# Fitting an antibody to a DEK-C domain

Charged side chains are comfortable in water, so a binder that buries them must offer partners in return, while nonpolar ones need a close-fitting cover. Our target, a DEK-C domain-containing protein from Saprolegniaceae (possibly just one domain of it), presents both kinds.

Target sequence: MARKAEEKMPSEATESPKSSPSSEKAVPSSLSQDLQDRVKKIMDEGDIQKLTLKAVMETLTHDLEKDVSMHKRAIKEFISDNL

Starting antibody Fv: VH: EVQLVQSGAEVKKPGASVKVSCKASGYISLYQVMYWVRQAPGQGLEWIGEIYPFLGDSNFNEKFKSRATLTVDTSTSTAYLELSSLRSEDTAVYYCARPKPEDYWGQGTLVTVSS VL: DIQMTQSPSSLSASVGDRVTITCKASQNIGSSLAWFQQKPGKAPKGLIRSASTLLSGVPSRFSGSGSGTDFTLTISSLQPEDFATYYCQQSYSYPFTFGQGTKVEIK

Co-folded model of the target and the binder:
Amino acid sequence: MARKAEEKMPSEATESPKSSPSSEKAVPSSLSQDLQDRVKKIMDEGDIQKLTLKAVMETLTHDLEKDVSMHKRAIKEFISDNL
Amino acid sequence: EVQLVQSGAEVKKPGASVKVSCKASGYISLYQVMYWVRQAPGQGLEWIGEIYPFLGDSNFNEKFKSRATLTVDTSTSTAYLELSSLRSEDTAVYYCARPKPEDYWGQGTLVTVSS
Amino acid sequence: DIQMTQSPSSLSASVGDRVTITCKASQNIGSSLAWFQQKPGKAPKGLIRSASTLLSGVPSRFSGSGSGTDFTLTISSLQPEDFATYYCQQSYSYPFTFGQGTKVEIK
Repeated sequence: MARKAEEKMPSEATESPKSSPSSEKAVPSSLSQDLQDRVKKIMDEGDIQKLTLKAVMETLTHDLEKDVSMHKRAIKEFISDNL
Repeated sequence: EVQLVQSGAEVKKPGASVKVSCKASGYISLYQVMYWVRQAPGQGLEWIGEIYPFLGDSNFNEKFKSRATLTVDTSTSTAYLELSSLRSEDTAVYYCARPKPEDYWGQGTLVTVSS
Repeated sequence: DIQMTQSPSSLSASVGDRVTITCKASQNIGSSLAWFQQKPGKAPKGLIRSASTLLSGVPSRFSGSGSGTDFTLTISSLQPEDFATYYCQQSYSYPFTFGQGTKVEIK
């Protein structure tokens, strides 16, 4: 069974600014390994059914003590690719 | 077999709304990004927008942003496009697609807008 | 919006011919380009993503090349089932625009 295939997360669609392309050849934006690890940790430790892009962005902002909005597209693409 | 199955053709009057469904079955997951694309008769392809269903994030061609809504109902594995304030130039075949990890397209839904 | 311009608009070729279709972007899009095939009355089918990556189940006679603004789809030996219209699409910035299409007729 796919990790999160059973039920749609209750999250509201938002317009997000573009982030840096992934470093992967198939994805134009990239995230540093540190950001990838942090996003994976949030995905693994959080309540899957309540996960939203907004919550992930807020958590990263708090943990890193800096604005991460420039990475928003790359973060959502990373989450989507790693579900 | 077709893995993304769209709702049947619609005939609408100007000013009405239409809601096109796109049901995934089998091994197709709807938590990956989904595109909506349309094609007017005899014309090329036009990207309407996308939704990341797991995250609930949507991005639109600005041309449609004020009139289009994308949703996914995970309990029924069905994606929806709703387009309001229809005009005759909205007459087109509407497609849903899941471009990755594997390329899947619905069969298309003809929406005809005429008085 | 990024405009995608395909050339030629249509072409006619014989089975076995090498066919080349070009797609030009109005600005640099890196390698964020996909190619699609569409047969009459059918949904589009993805062929190539990321400019050169052949999708699963697509015959090896199809190939893509290019980066930046100039991209090419090549069919090395045209087959009867390749009669179709071909579209490029950029995914570099919203909206993800398509080229106008190139109709390939077999004759």

All structures and binding effects here are computed, not measured. Numbering is sequential along each chain; H: and L: mark the heavy and light chains, and unprefixed residues belong to the target.

Each variant is built on the reference, the best design so far, and its replacements are kept only if it comes out ahead. The starting antibody has no reliable pose, so its contacts are unknown.

## H: proline 99 to isoleucine

What happens if a rigid proline in CDR-H3 becomes a branched nonpolar residue?

Prediction: The replacement is neutral, and the pose remains uncertain.

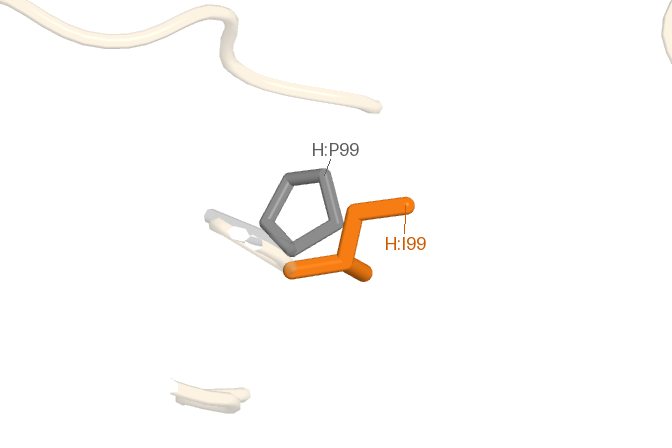
H: proline 99 to isoleucine, with no target residue near enough to draw; close-ups show old side chains gray, new ones orange and target residues blue. Dashes in these pictures mark polar contacts in a single prediction; the text goes by what most predictions agree on, which may be fewer bonds.

## H: tyrosine 31 to aspartate, H: glutamate 50 to valine, L: serine 50 to threonine

Does it pay to move a negative charge from CDR-H2 to CDR-H1 while adding a methyl group in CDR-L2?

Prediction: Predicted affinity decreases. With no dependable pose, the cause is unclear.

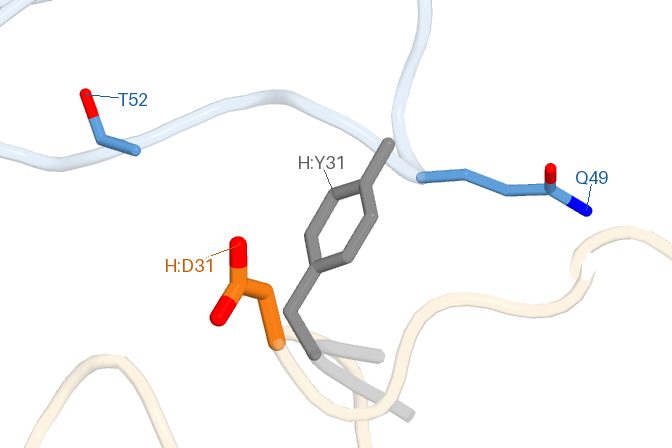
H: tyrosine 31 to aspartate, with Gln49 and Thr52.

## H: tyrosine 52 to histidine, L: tyrosine 92 to glutamate

How do smaller, more polar residues compare with these tyrosines in CDR-H2 and CDR-L3?

Prediction: The variant comes out behind, again without a settled pose. Lost aromatic surface may contribute.

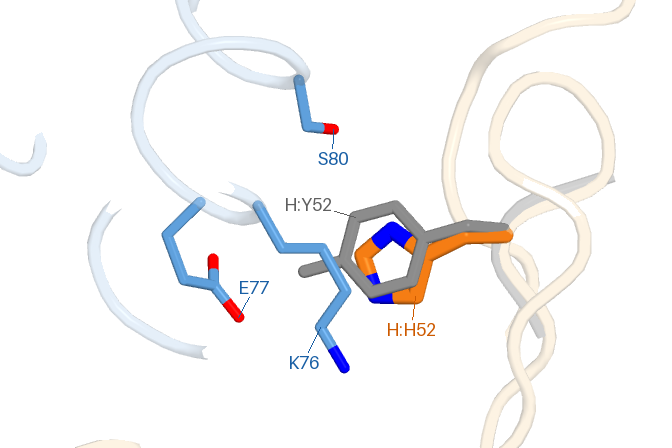
H: tyrosine 52 to histidine, with Lys76, Glu77 and Ser80.

## L: tyrosine 92 to threonine

What if only the CDR-L3 ring goes, leaving a small hydroxyl-bearing side chain?

Prediction: Little changes. The ring seems dispensable in this still unplaced antibody.

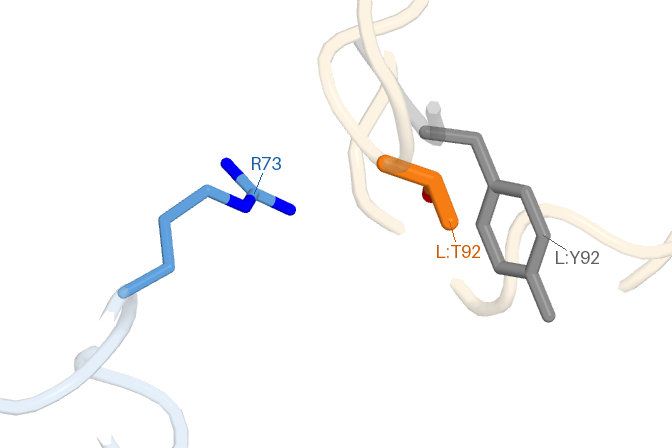
L: tyrosine 92 to threonine, with Arg73.

## H: serine 58 to leucine, H: asparagine 59 to tyrosine

Would two bulkier, less polar side chains suit CDR-H2?

Prediction: The pair is expected to hurt. No trustworthy contacts emerge to explain why.

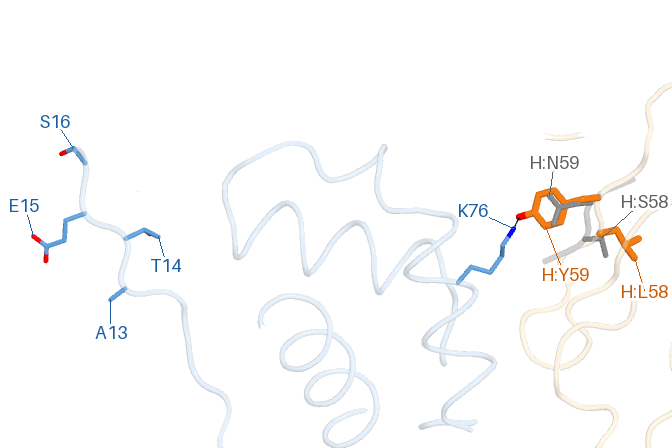
H: serine 58 to leucine and H: asparagine 59 to tyrosine, with Ala13 through Ser16 and Lys76.

## H: tyrosine 52 to tryptophan, H: proline 53 to asparagine

How does CDR-H2 respond to a larger ring beside a freer backbone?

Prediction: Together they are deleterious. The pose stays unresolved, though losing proline might loosen the loop.

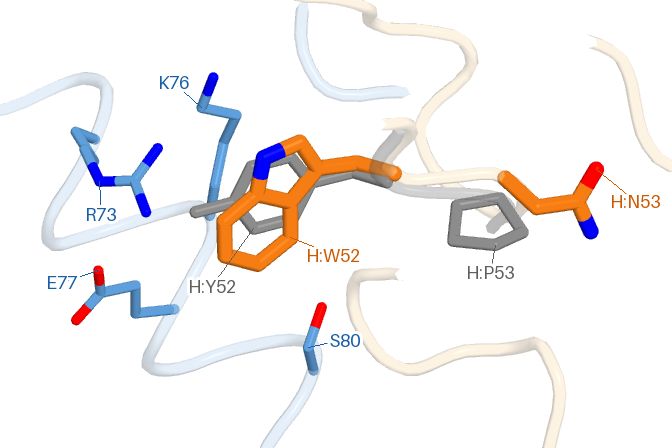
H: tyrosine 52 to tryptophan and H: proline 53 to asparagine, with Arg73, Lys76, Glu77 and Ser80.

## L: arginine 49 to aspartate

Does reversing a framework charge beside CDR-L2 matter?

Prediction: Predicted affinity holds steady, and the antibody still lacks a clear placement.

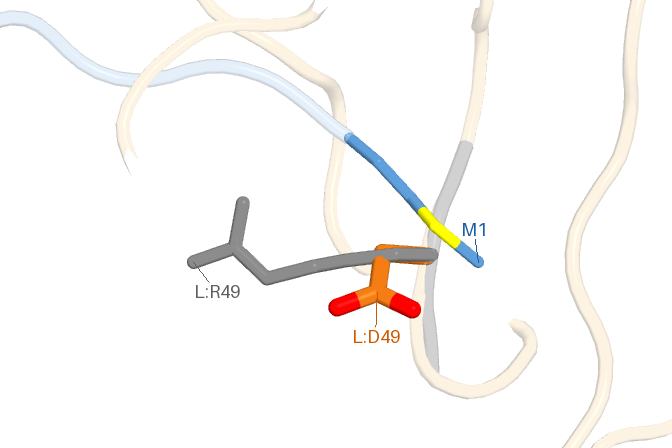
L: arginine 49 to aspartate, with Met1.

## H: phenylalanine 54 to serine

What follows from trading a CDR-H2 ring for a small polar group?

Prediction: The variant ties with the reference. H:Ser54 grazes Leu51 and Leu83, apparently too lightly to matter.

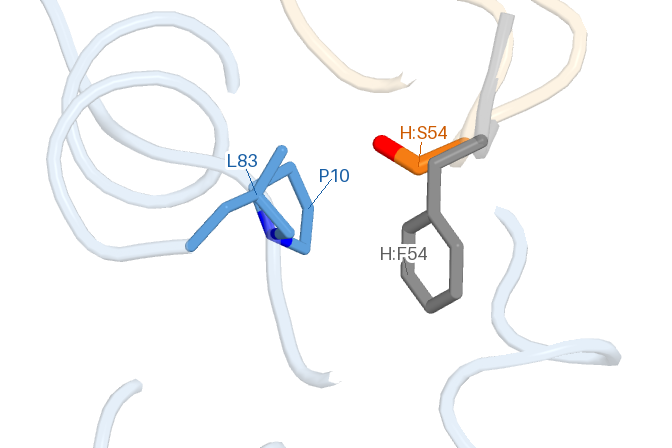
H: phenylalanine 54 to serine, with Pro10 and Leu83.

## H: phenylalanine 54 to leucine, H: leucine 55 to phenylalanine

Neither CDR-H2 residue has established contacts. What if they swap places?

Prediction: Predicted affinity increases greatly, and this variant becomes the reference. A defined pose appears, with H:Leu54 against Leu83 and H:Phe55 against Thr52, Leu53, Lys76 and Ile79. The ring probably covers a nonpolar patch that includes the lysine's hydrocarbon stem, although this swap cannot separate the two replacements.

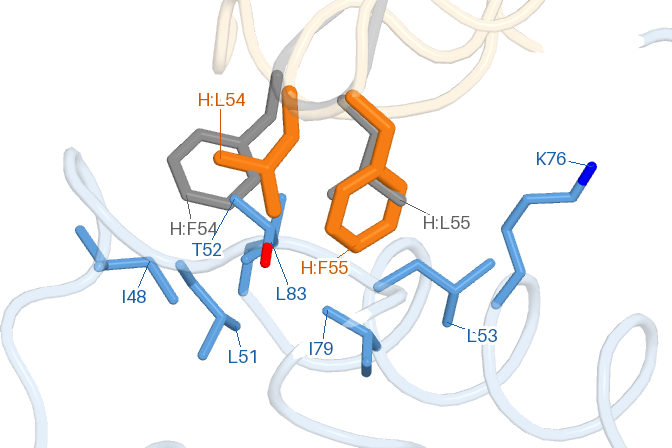
H: phenylalanine 54 to leucine and H: leucine 55 to phenylalanine, with Thr52, Leu53, Lys76, Ile79 and Leu83.

## H: serine 29 to proline, H: phenylalanine 55 to leucine, L: tyrosine 94 to phenylalanine

H:Ser29 in CDR-H1 brushes Leu83, H:Phe55 covers the patch around Leu53 and Ile79, and L:Tyr94 in CDR-L3 rests on Arg73. How do three nonpolar substitutes fare?

Prediction: The variant falls far behind and loses its defined pose. Removing the H:55 ring is a plausible cause, but the other replacements may contribute.

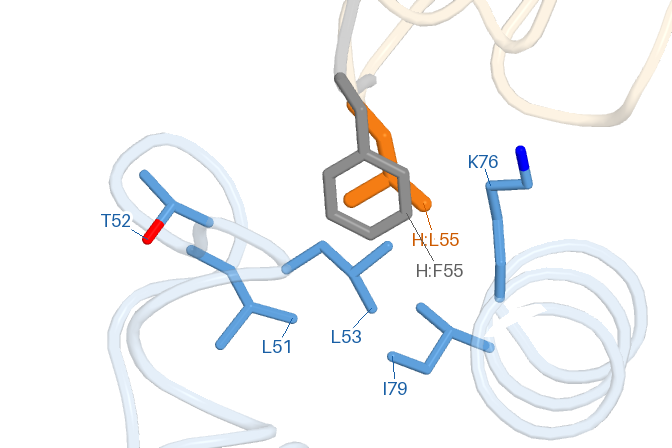
H: phenylalanine 55 to leucine, with Leu51, Thr52, Leu53, Lys76 and Ile79.

## L: serine 32 to threonine

This CDR-L1 serine has no persistent target contact. Does one extra methyl group register?

Prediction: It is expected to reduce affinity. The pose shifts, but threonine makes no lasting contact either, leaving the loss unexplained.

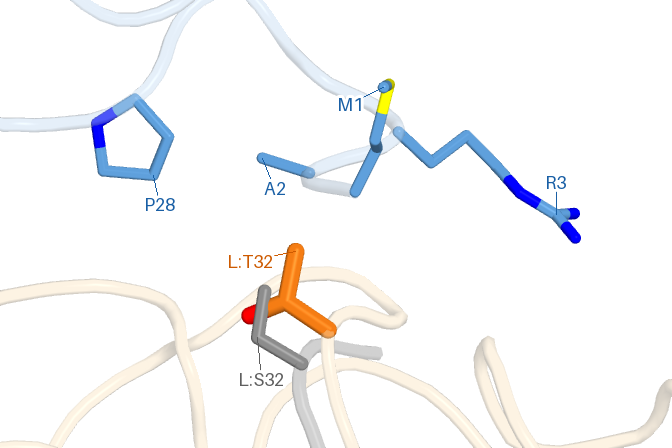
L: serine 32 to threonine, with Met1, Ala2, Arg3 and Pro28.

## H: tyrosine 52 to lysine, L: serine 32 to arginine

H:Tyr52 lies against Lys76, Glu77 and Ser80, while L:Ser32 has no steady partner. What do two positive charges bring?

Prediction: Predicted affinity decreases sharply, and no reliable pose survives. Lysine may both sacrifice the ring's packing and repel Lys76, though neither replacement is tested alone.

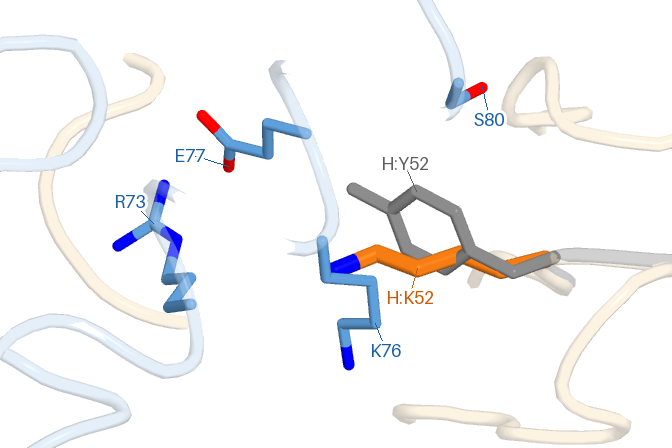
H: tyrosine 52 to lysine, with Arg73, Lys76, Glu77 and Ser80.

## H: leucine 54 to phenylalanine

H:Leu54 presses on Leu83. How does the original ring compare, now that H:Phe55 is its neighbor?

Prediction: The replacement is beneficial and joins the reference. The pose adjusts, H:Phe55 leaves Thr52, and H:Phe54 reaches Ile48 as well as Leu83, probably burying more nonpolar surface. This design differs from the start only by H:Phe55, which isolates that ring as the source of the overall gain so far.

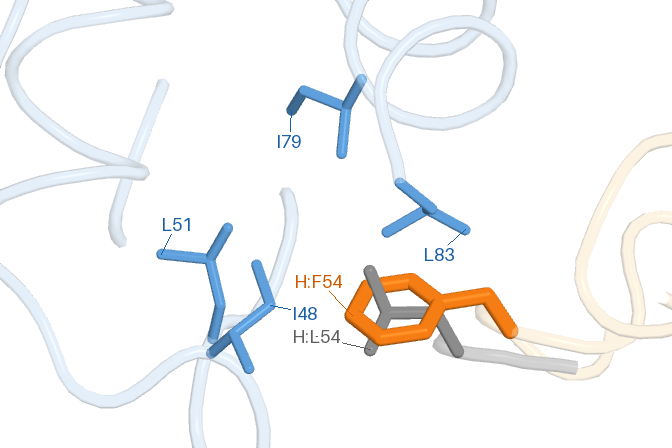
H: leucine 54 to phenylalanine, with Ile48, Leu51, Ile79 and Leu83.

## H: tyrosine 31 to serine, H: glycine 56 to arginine, L: threonine 53 to serine

H:Tyr31 skims Ser80 and Leu83; the other two, in CDR-H2 and CDR-L2, make no regular contact. Do these peripheral positions count?

Prediction: This combination comes out behind. H:Ser31 sits against Leu83, and the other new residues find no partners. The pose moves and the H:Val33 backbone loses its hydrogen bond to Ser80, which may explain the cost.

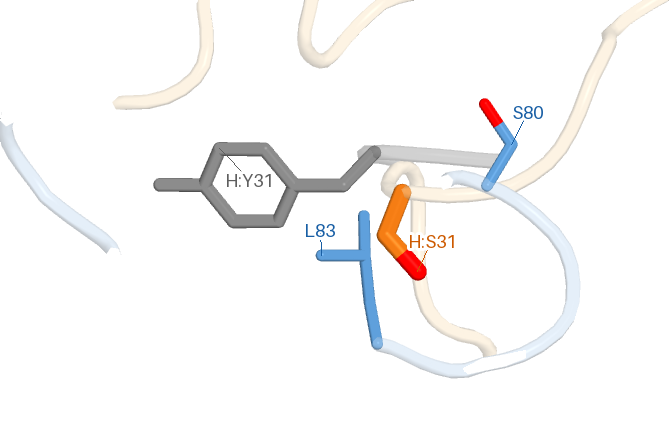
H: tyrosine 31 to serine, with Ser80 and Leu83.

## H: proline 99 to isoleucine, L: glycine 30 to tyrosine

Neither residue touches the target consistently. What does added bulk in CDR-H3 and CDR-L1 do?

Prediction: It is expected to hurt badly. L:Tyr30 meets Pro28, while H:Ile99 stays unengaged. In the shifted pose, H:Tyr31 packs against Leu83 and H:Phe54 against Leu51, but Ser80 loses both its H:Val33 hydrogen bond and its H:Tyr52 contact. The new contacts seem poor compensation for that grip.

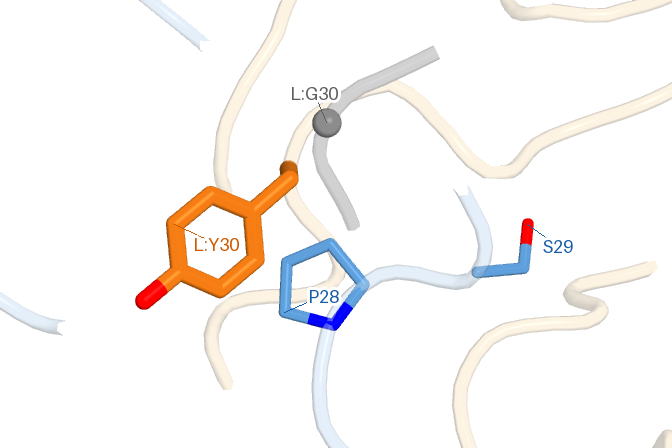
L: glycine 30 to tyrosine, with Pro28 and Ser29.

## L: serine 32 to arginine, L: serine 93 to asparagine, L: tyrosine 94 to phenylalanine

L:Ser32 now grazes the target's Ser29. In CDR-L3, L:Ser93 lightly touches Lys25, Ala26 and Arg73, and L:Tyr94 leans on Arg73. How does this trio fare?

Prediction: It is expected to enhance affinity and becomes the reference. L:Arg32 lies against Val27 and forms a salt bridge with Glu77, despite the nearby like charge of Arg73. L:Asn93 brushes Lys25 and Arg73, and L:Phe94 only skims Arg73. As the pose shifts, Glu77 loses its H:Tyr52 contact and its salt bridge to H:Lys100.

Arginine's reach may drive the gain, but credit cannot be divided among the three. L:Arg32 and L:Phe94 each appeared in an earlier losing variant, suggesting that their companions or context were responsible then.

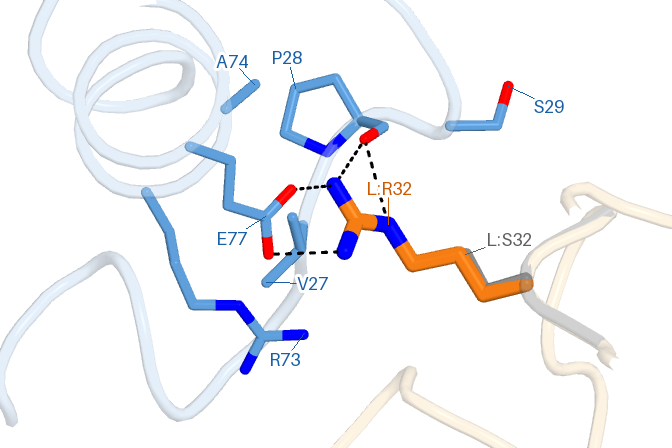
L: serine 32 to arginine, with Val27, Pro28, Ser29, Arg73 and Glu77.

## What this target wants

The best design carries H:Phe55, L:Arg32, L:Asn93 and L:Phe94. It comes out far ahead of the start in the prediction, with a confidently modelled interface.

Final sequence: VH: EVQLVQSGAEVKKPGASVKVSCKASGYISLYQVMYWVRQAPGQGLEWIGEIYPFFGDSNFNEKFKSRATLTVDTSTSTAYLELSSLRSEDTAVYYCARPKPEDYWGQGTLVTVSS VL: DIQMTQSPSSLSASVGDRVTITCKASQNIGSRLAWFQQKPGKAPKGLIRSASTLLSGVPSRFSGSGSGTDFTLTISSLQPEDFATYYCQQSYNFPFTFGQGTKVEIK

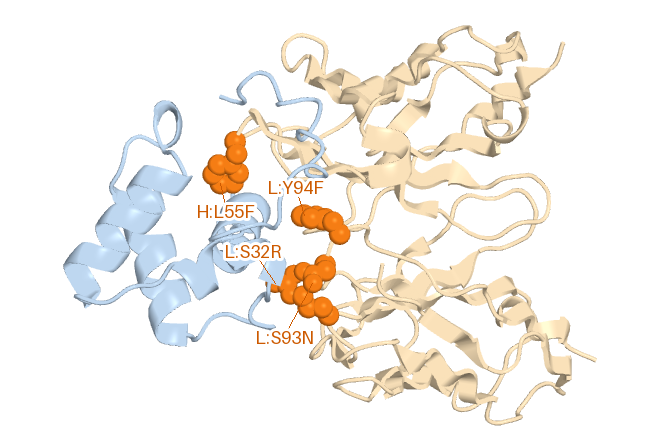
The final complex, with the target pale blue, the antibody pale orange and side chains that differ from the start as orange spheres.

Above all, the predictions favor adjacent aromatic rings in CDR-H2: H:Phe55 on Leu53, Lys76 and Ile79, and H:Phe54 on Ile48, Ile79 and Leu83. They also favor preserving the hold on Ser80, where H:Tyr52 packs, H:Gln32 hydrogen bonds to the target backbone and H:Val33 bonds through its own backbone.

Along that helix, the favored design pairs opposite charges: H:Asp57 with Lys76, L:Arg32 with Glu77, and H:Lys100 with Asp81, which H:Pro101 also covers. Arg73 is held by the backbones of L:Ser91 and L:Tyr92 and by the L:Phe96 ring.

The predictions discourage leucine at H:54 or H:55, threonine at L:32, and peripheral changes that disturb Ser80. Every variant replacing H:Tyr52 also comes out behind, though always with another replacement alongside it.